The starting design is an 82-residue helical minibinder modelled against a largely helical face of the protein Gadd45b.

Target sequence: MTLEEVVGCNITDTKMDTVSQALEELLVAAQRQDCLTVGVYESAKLMNVDPDCVVLCILATDEEDLDDIALQIHFTLLQAFCCDNDINILRVSGLRRLAQVLDEPATVENSEPRDFHCILVTNSQCQPLKCQALKDVGTYCEESRCKNQWIPYLSLQER

Starting binder sequence: GSSSSMSPKEEAEMVKKFARILVKRAMREGSEEAERRAAEMLKLFLKSPKYKSALMQALGEMSEDEAEVFIKLLIEAYKMLQ

Predicted complex (target, then binder):
């Protein structure tokens, strides 16, 4: 491994690591404020009924999900809805880390797992979501669009 | 089979909204690239009888101008499946 390869990798990892941490902070804050909709079907229903309350759409998959045709169809519907409503959309990998962020505590064996393939961050009817990390993630999405990447990607890694 | 799953009617309405979004964007952009992308998105839906049925319902609800564009997209999508 050359020194130049290590330096380049560090620069890229630092940028993604910062945005990934902001996403995790956003998700924790949104869950505490009751501003998350979790699940592919739950998200699709909300996008059909009240897309104006949605401020970010997260589509999460790992490698084994790529062969799931039904999931890909629902992702395609959600992507089209987000584009039509100017909703920021983000692809994420690292479902295990995502579950850790949202389903603590450590003893979760007695809890039924939620479907984390799609998560919507919303405003409430009474109050907008209050979280600075939302702006940071939104800026990342906007920067990606300026580079012709409408749907940017993040990898969530265990820390 | 959970009660949290979408009903067939709700799912059909989502697919019809999707079809109208594709047609609206194709008409607005007017490029062959935009039409090709829309046709690519339709391919997966055409492989399933229930989604295909909802697309046909959407076609029957469209104005004549919209329907003409949607038929063009469907033809292109079927060519891609060949």
């Amino acid at each position: 491994m050359t020194l130049e390869e290590v330096v380049g990798c560090n620069i890229t990892d630092t940028k993604m690591d910062t945005v990934s941490q902001a996403l995790e902070e956003l998700l924790v804050a949104a869950q505490r404020q009751d501003c998350l909709t979790v699940g592919v079907y739950e998200s699709a229903k909300l996008m059909n009924v009240d897309p104006d309350c949605v401020v970010l759409c997260i589509l999460a998959t790992d490698e084994e999900d790529l062969d799931d045709i039904a999931l890909q169809i629902h992702f395609t519907l959600l992507q089209a809805f987000c584009c039509d409503n100017d909703i920021n959309i983000l692809r994420v990998s690292g479902l295990r880390r995502l579950a850790q962020v949202l389903d603590e505590p450590a003893t979760v064996e007695n809890s039924e797992p939620r479907d984390f393939h799609c998560i919507l961050v919303t405003n409430s009817q009474c109050q907008p979501l209050k979280c600075q990390a939302l702006k940071d993630v939104g800026t990342y999405c906007e920067e990606s669009r300026c580079k012709n990447q409408w749907i940017p990607y993040l990898s969530l890694q265990e820390r | 089979g959970s009660s949290s799953s979408m009903s067939p009617k709700e799912e059909a309405e989502m697919v019809k909204k999707f079809a109208r979004i594709l047609v609206k964007r194709a008409m607005r952009e007017g490029s062959e690239e935009a039409e090709r992308r829309a046709a690519e998105m339709l391919k997966l839906f055409l492989k399933s009888p229930k989604y295909k049925s909802a697309l046909m319902q959407a076609l029957g609800e469209m104005s004549e101008d919209e329907a003409e564009v949607f038929i063009k997209l469907l033809i292109e999508a079927y060519k891609m499946l060949q």

The binder's first helix lays Met14, Phe18 and Ile21 over a patch that includes target Leu77, Ala80 and Phe81. Its second helix covers target Gln72, Ile73 and Thr76, its third adds Tyr51 against target Ile73, and its N-terminal loop runs past target Tyr41 and Lys45. Nothing here is measured; every structure and every effect on binding is a computed prediction.

Is binding better with serine in place of Glu13, a first-helix residue with no lasting target contact? Not better; it is predicted to be about unchanged. Ser13 grazes target Asn48, the binder shifts, and its Glu11 loses a hydrogen bond to target His74, which suggests that bond is dispensable. The starting sequence remains the working design.

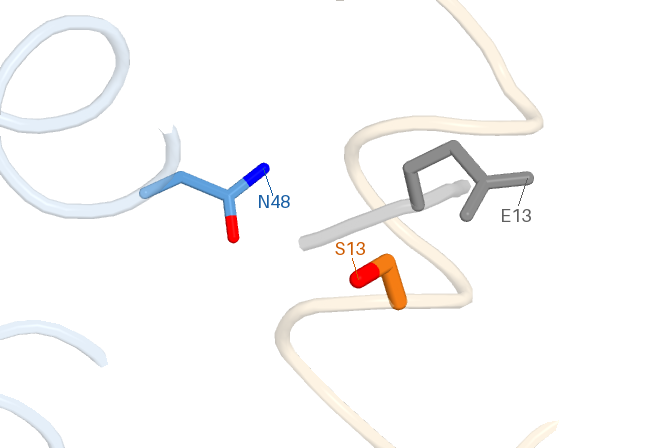
Serine in place of Glu13 near target Asn48, with the old side chain gray, the new one orange and target residues blue. These views use one predicted model apiece and draw its polar contacts as dashes; only those that persist from model to model count as bonds in the text.

Binder Ser5 brushes target Tyr41 and Lys45, Lys24 has no steady partner, and Arg25 hydrogen-bonds to the backbone of target Cys83. Would a candidate with glycine, arginine and glutamate in their respective places keep, gain or lose binding? It is likely to lose binding, and is set aside. No reliable pose emerges. Glycine may loosen the loop, or target Asp84 may repel the glutamate, but the effects cannot be separated.

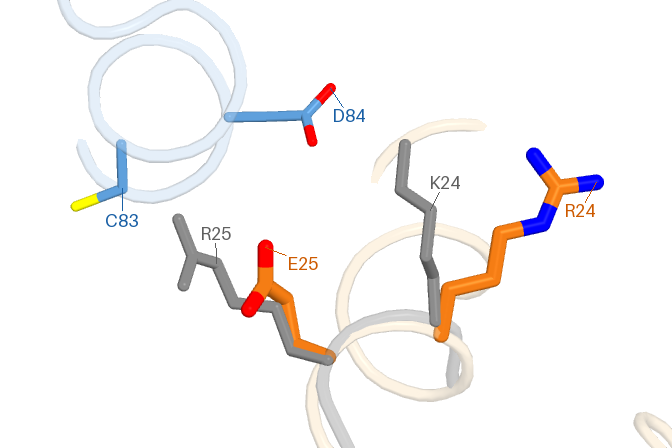
Glutamate in place of Arg25 and arginine in place of Lys24, overlaid on the earlier pose beside target Cys83 and Asp84.

Binder Glu10 lightly touches target Lys45, and Glu11 hydrogen-bonds to target His74. Is aspartate in place of Glu10, with leucine in place of Glu11, beneficial, detrimental or neutral? Detrimental, by prediction, so neither is kept. The binder cannot be placed with confidence. Since the first candidate loses the same hydrogen bond at no apparent cost, that loss alone is an unlikely explanation.

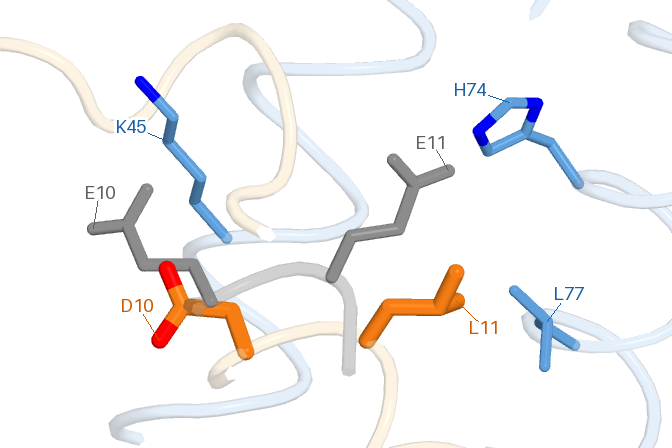
Aspartate and leucine in place of Glu10 and Glu11, overlaid on the earlier pose beside target Lys45, His74 and Leu77.

Does isoleucine in place of Leu44, which rests against target Gln72 and Ile73 from the second helix, strengthen the binder's hold? No, predicted binding gets weaker, and leucine stays. The pose becomes uncertain. Isoleucine is as large and as nonpolar as leucine but branches closer to the backbone, so shape may matter in this setting.

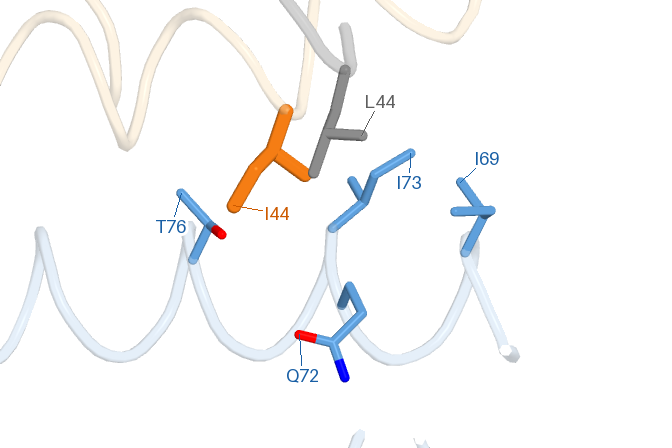
Isoleucine in place of Leu44, with target Ile69, Gln72, Ile73 and Thr76.

Is binding better with threonine in place of Leu44, at that same contact with target Gln72 and Ile73? No, it is predicted to be worse, and the working design stands. Again there is no dependable pose. With the present neighbours, a smaller, polar side chain that branches early may fill leucine's space poorly.

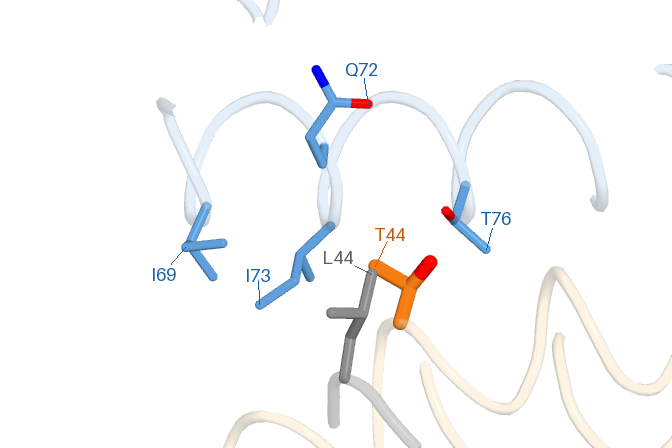
Threonine in place of Leu44, with target Ile69, Gln72, Ile73 and Thr76.

Should we expect a candidate with proline in place of Ser5, the loop residue that skims target Tyr41 and Lys45, to keep, gain or lose binding? It is likely to gain a great deal, and becomes the working design. Pro5 only grazes target Tyr41, so contacts do not explain the gain. Proline restricts the backbone and may hold the loop in a shape suited to binding.

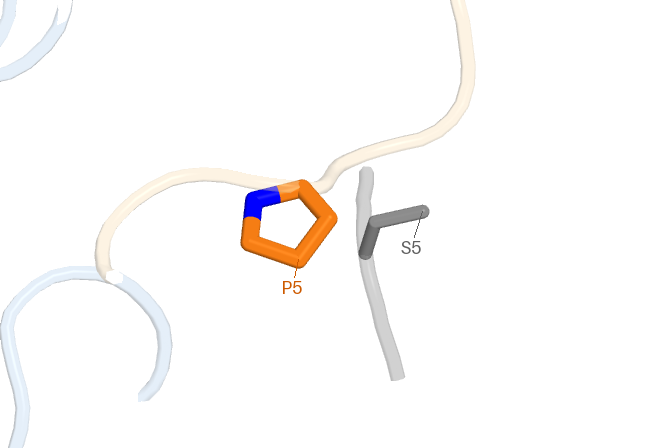
Proline in place of Ser5, with the old binder overlaid on the new pose.

In the same loop, Ser2 has no regular contact, while Met6 lies against target Tyr41 and Lys45. Which label fits proline in place of Ser2 together with leucine in place of Met6: beneficial, detrimental or neutral? Beneficial in the prediction, and both are carried forward. Pro2 brushes target Glu42 and Glu112, and Leu6 settles against target Ala44 and Lys45. Further stiffening or a snugger nonpolar fit could be responsible.

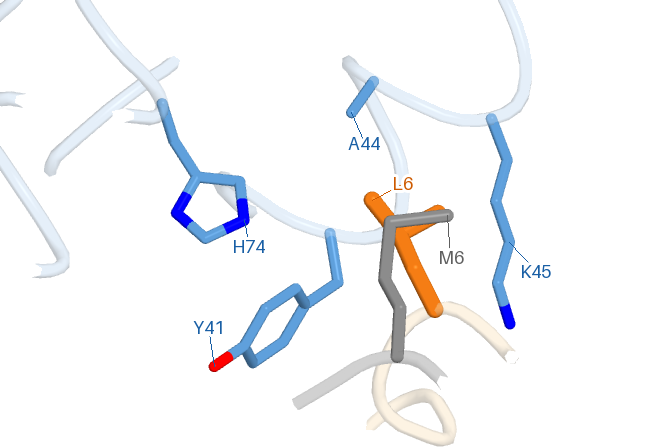
Leucine in place of Met6, with target Tyr41, Ala44, Lys45 and His74.

Does leucine in place of Phe45, which covers target Ile73, Thr76 and Leu77 from the second helix, tighten the hold? No, computed binding gets much weaker, and the candidate is dropped. Leu45 still meets target Ile73 and Leu77 but misses Thr76. Binder Lys17 also loses a hydrogen bond to target Asn48, and Leu44 loses a contact it has acquired with target Ile69. On its own, the smaller side chain probably leaves a gap that unsettles the interface.

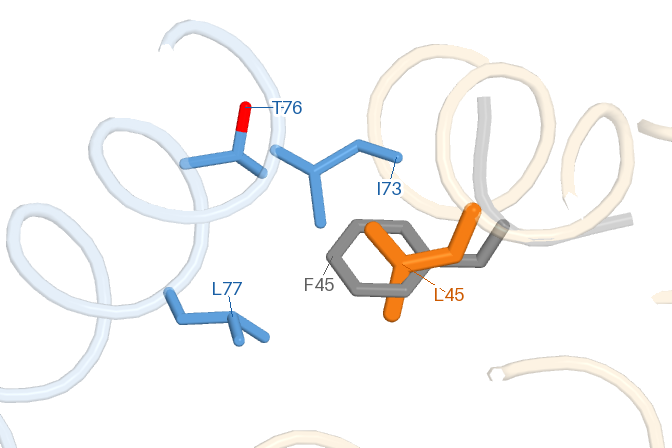
Leucine in place of Phe45, with target Ile73, Thr76 and Leu77.

Binder Glu11 bonds to target His74, Phe18 sits on target Thr76, Leu77 and Ala80, and Leu44 meets target Ile69, Gln72 and Ile73. Is binding better with alanine, methionine and tyrosine in their respective places? No, it is predicted to be far worse, and none is kept. The binder adopts a different pose in which none of the new residues steadily touches the target. Losing the ring at 18 or crowding position 44 might be the cause.

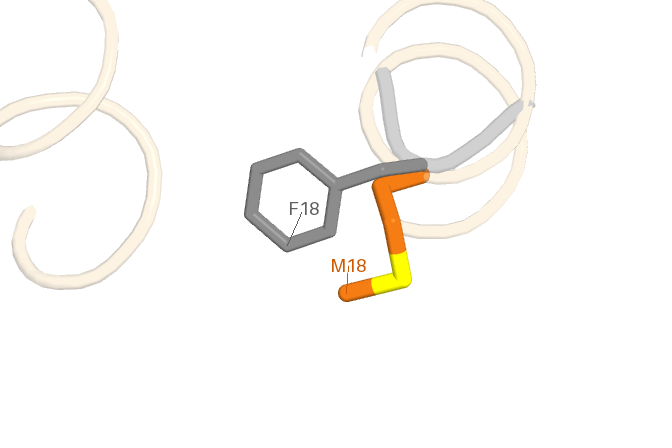
Methionine in place of Phe18, with the old binder overlaid on the new pose.

Binder Glu13 has no steady contact, Leu44 meets target Ile69, Gln72 and Ile73, and Phe45 covers target Ile73, Thr76 and Leu77. With serine, threonine and leucine in their respective places, would the candidate keep, gain or lose binding? It is likely to gain, and all three enter the working design.

Ser13 hydrogen-bonds to target Asn48, Thr44 lies against target Gln72, Ile73 and Thr76, and Leu45 reaches all of phenylalanine's former partners. Binder Glu10, Met41 and Lys47 pick up contacts with target Lys45, Gln79 and Ile69 respectively, while Glu11 gives up its bond to target His74. None of these substitutions helps singly in earlier working designs. Perhaps two smaller neighbours let the second helix reseat as one cannot, though Ser13 and the altered loop may contribute.

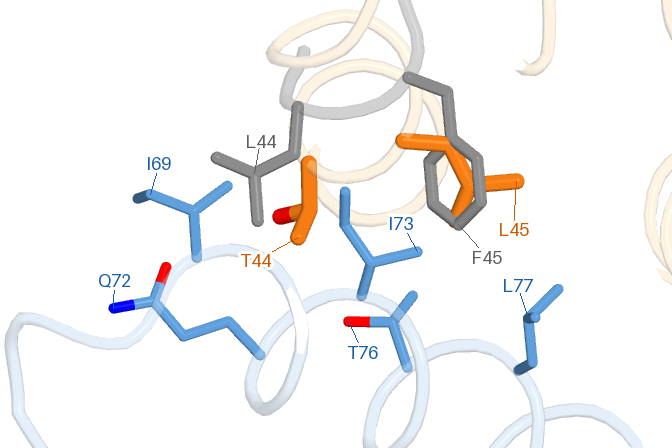
Threonine and leucine in place of Leu44 and Phe45, with target Ile69, Gln72, Ile73, Thr76 and Leu77.

Binder Met14 nestles among target Ala44, Asn48, Leu77 and Phe81, Val15 has no lasting contact, and Met41 spans target Thr76, Gln79 and Ala80. Does valine in place of Met14, with tyrosines in place of Val15 and Met41, strengthen the hold? No, modelled binding gets far weaker, and the candidate is discarded. No convincing pose is found. Valine may be too short or the tyrosines too bulky, but no single substitution can be blamed.

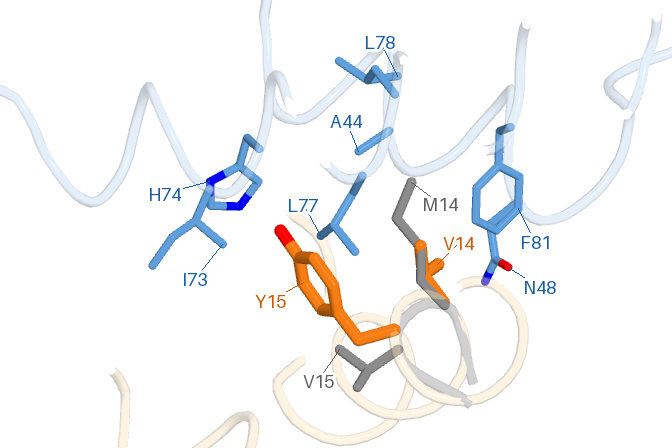
Valine and tyrosine in place of Met14 and Val15, overlaid on the earlier pose near target Ala44, Asn48, Leu77 and Phe81.

Binder Pro2 now just brushes target Glu112, and Leu6 rests on target Tyr41, Ala44 and Lys45. Is lysine in place of Pro2, with methionine in place of Leu6, beneficial, detrimental or neutral? Neutral, as predicted here, so the working design is unchanged. Lys2 grazes target Glu42 and Glu112, Met6 contacts target Ala44 and Lys45, and binder Ser4 gains a hydrogen bond to that lysine. Both positions seem to allow some variety, although opposing effects could cancel.

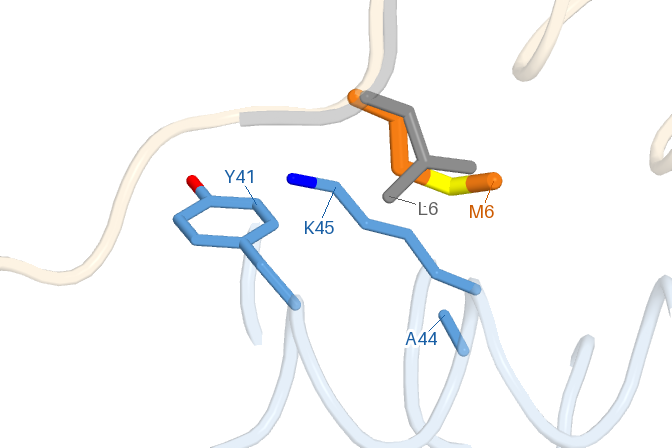
Methionine in place of Leu6, with target Tyr41, Ala44 and Lys45.

Binder Pro5 now leans on target Tyr41, and Leu45 on target Ile73, Thr76 and Leu77. Is binding better with glutamate in place of Pro5 and phenylalanine in place of Leu45? No, it is expected to be far worse, and neither is adopted. Both new residues keep those contacts, and Glu5 adds a backbone hydrogen bond to target Lys45. However, binder Ser4 loses its own backbone bond to that lysine, and Thr44 parts from target Thr76. A looser loop, a ring that lifts Thr44 away, or both could account for the loss.

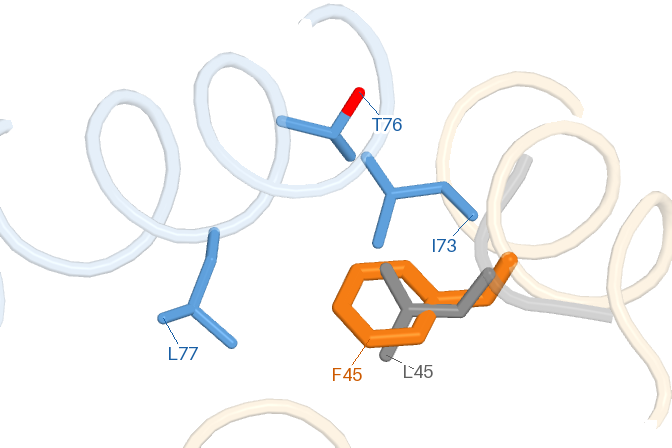
Phenylalanine in place of Leu45, with target Ile73, Thr76 and Leu77.

Binder Ser4 makes a backbone hydrogen bond to target Lys45, and Met14 sits among target Ala44, Asn48, Leu77 and Phe81. Would a candidate with aspartate in place of Ser4 and phenylalanine in place of Met14 keep, gain or lose binding? It is likely to lose binding, and is not carried forward. Asp4 preserves the bond and Phe14 adds target Leu78 to methionine's contacts, but binder Leu6 comes off target Tyr41. The rigid ring may fit less comfortably despite its reach, or the new charge may disturb the loop.

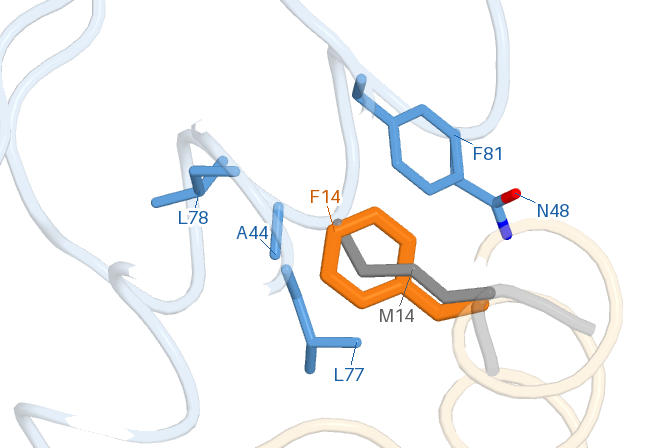
Phenylalanine in place of Met14, with target Ala44, Asn48, Leu77, Leu78 and Phe81.

Binder Gly1 makes a backbone hydrogen bond to target Glu112, Phe18 covers target Thr76, Leu77 and Ala80, and Arg37 in the second helix has no steady contact. Do glutamine, glycine and asparagine in their respective places strengthen the hold? No, predicted binding gets much weaker, and the working design stands. The binder has no trustworthy pose. Glycine at 18 is the likeliest cause, since it removes a central nonpolar side chain and tends to destabilize helices, but it is not tested alone.

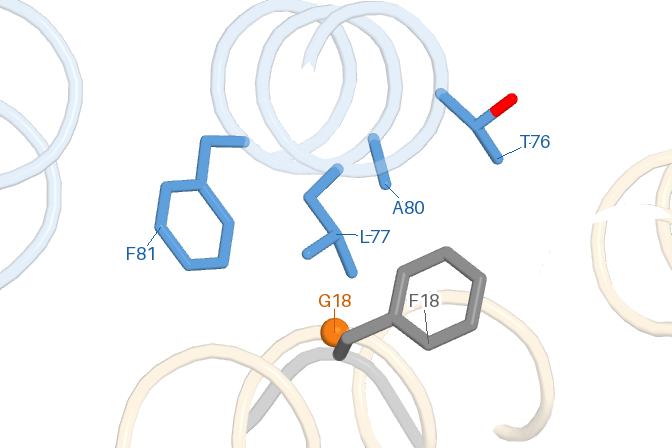
Glycine in place of Phe18, with target Thr76, Leu77, Ala80 and Phe81.

Which design comes out best overall? It is the one carrying Pro2, Pro5, Leu6, Ser13, Thr44 and Leu45, which has a confidently modelled interface and is predicted to bind far better than the start.

Final binder sequence: GPSSPLSPKEEASMVKKFARILVKRAMREGSEEAERRAAEMLKTLLKSPKYKSALMQALGEMSEDEAEVFIKLLIEAYKMLQ

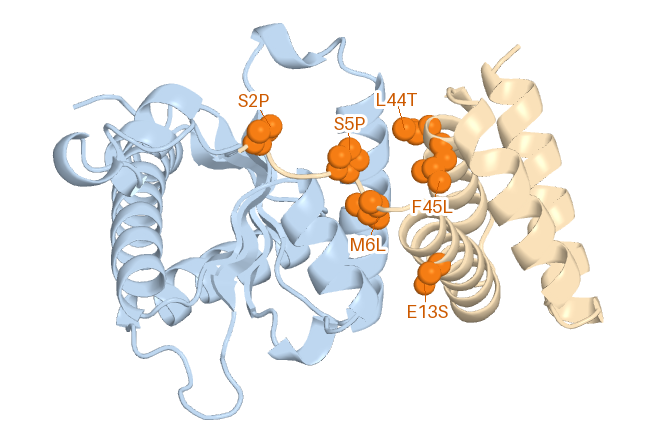
The whole final complex, with the target pale blue, the binder pale orange and side chains that differ from the start as orange spheres.

What does Gadd45b want from a binder? The predictions favor nonpolar cover for target Ile73, Thr76, Leu77, Ala80 and Phe81, supplied by flexible methionines at binder positions 14 and 41, an aromatic ring at 18, and Ile21, Leu45 and Tyr51. Around that core they favor polar partners: binder Ser13 and Lys17 hydrogen-bond to target Asn48, Lys47 bonds to target Gln72, and Lys24 forms a salt bridge with target Asp84. In the binder's loop, proline at 5 gives the clearest single gain, with leucine or methionine at 6 lying against target Ala44 and Lys45.

The predictions disfavor changing binder position 44 or 45 alone, as threonine and leucine succeed there only together, in a design that also has Ser13. Candidates that replace Met14 or Phe18, give up Pro5, or put glutamate at 25 near target Asp84 also fare worse, so these are moves to avoid, with the caution that each comes alongside other substitutions.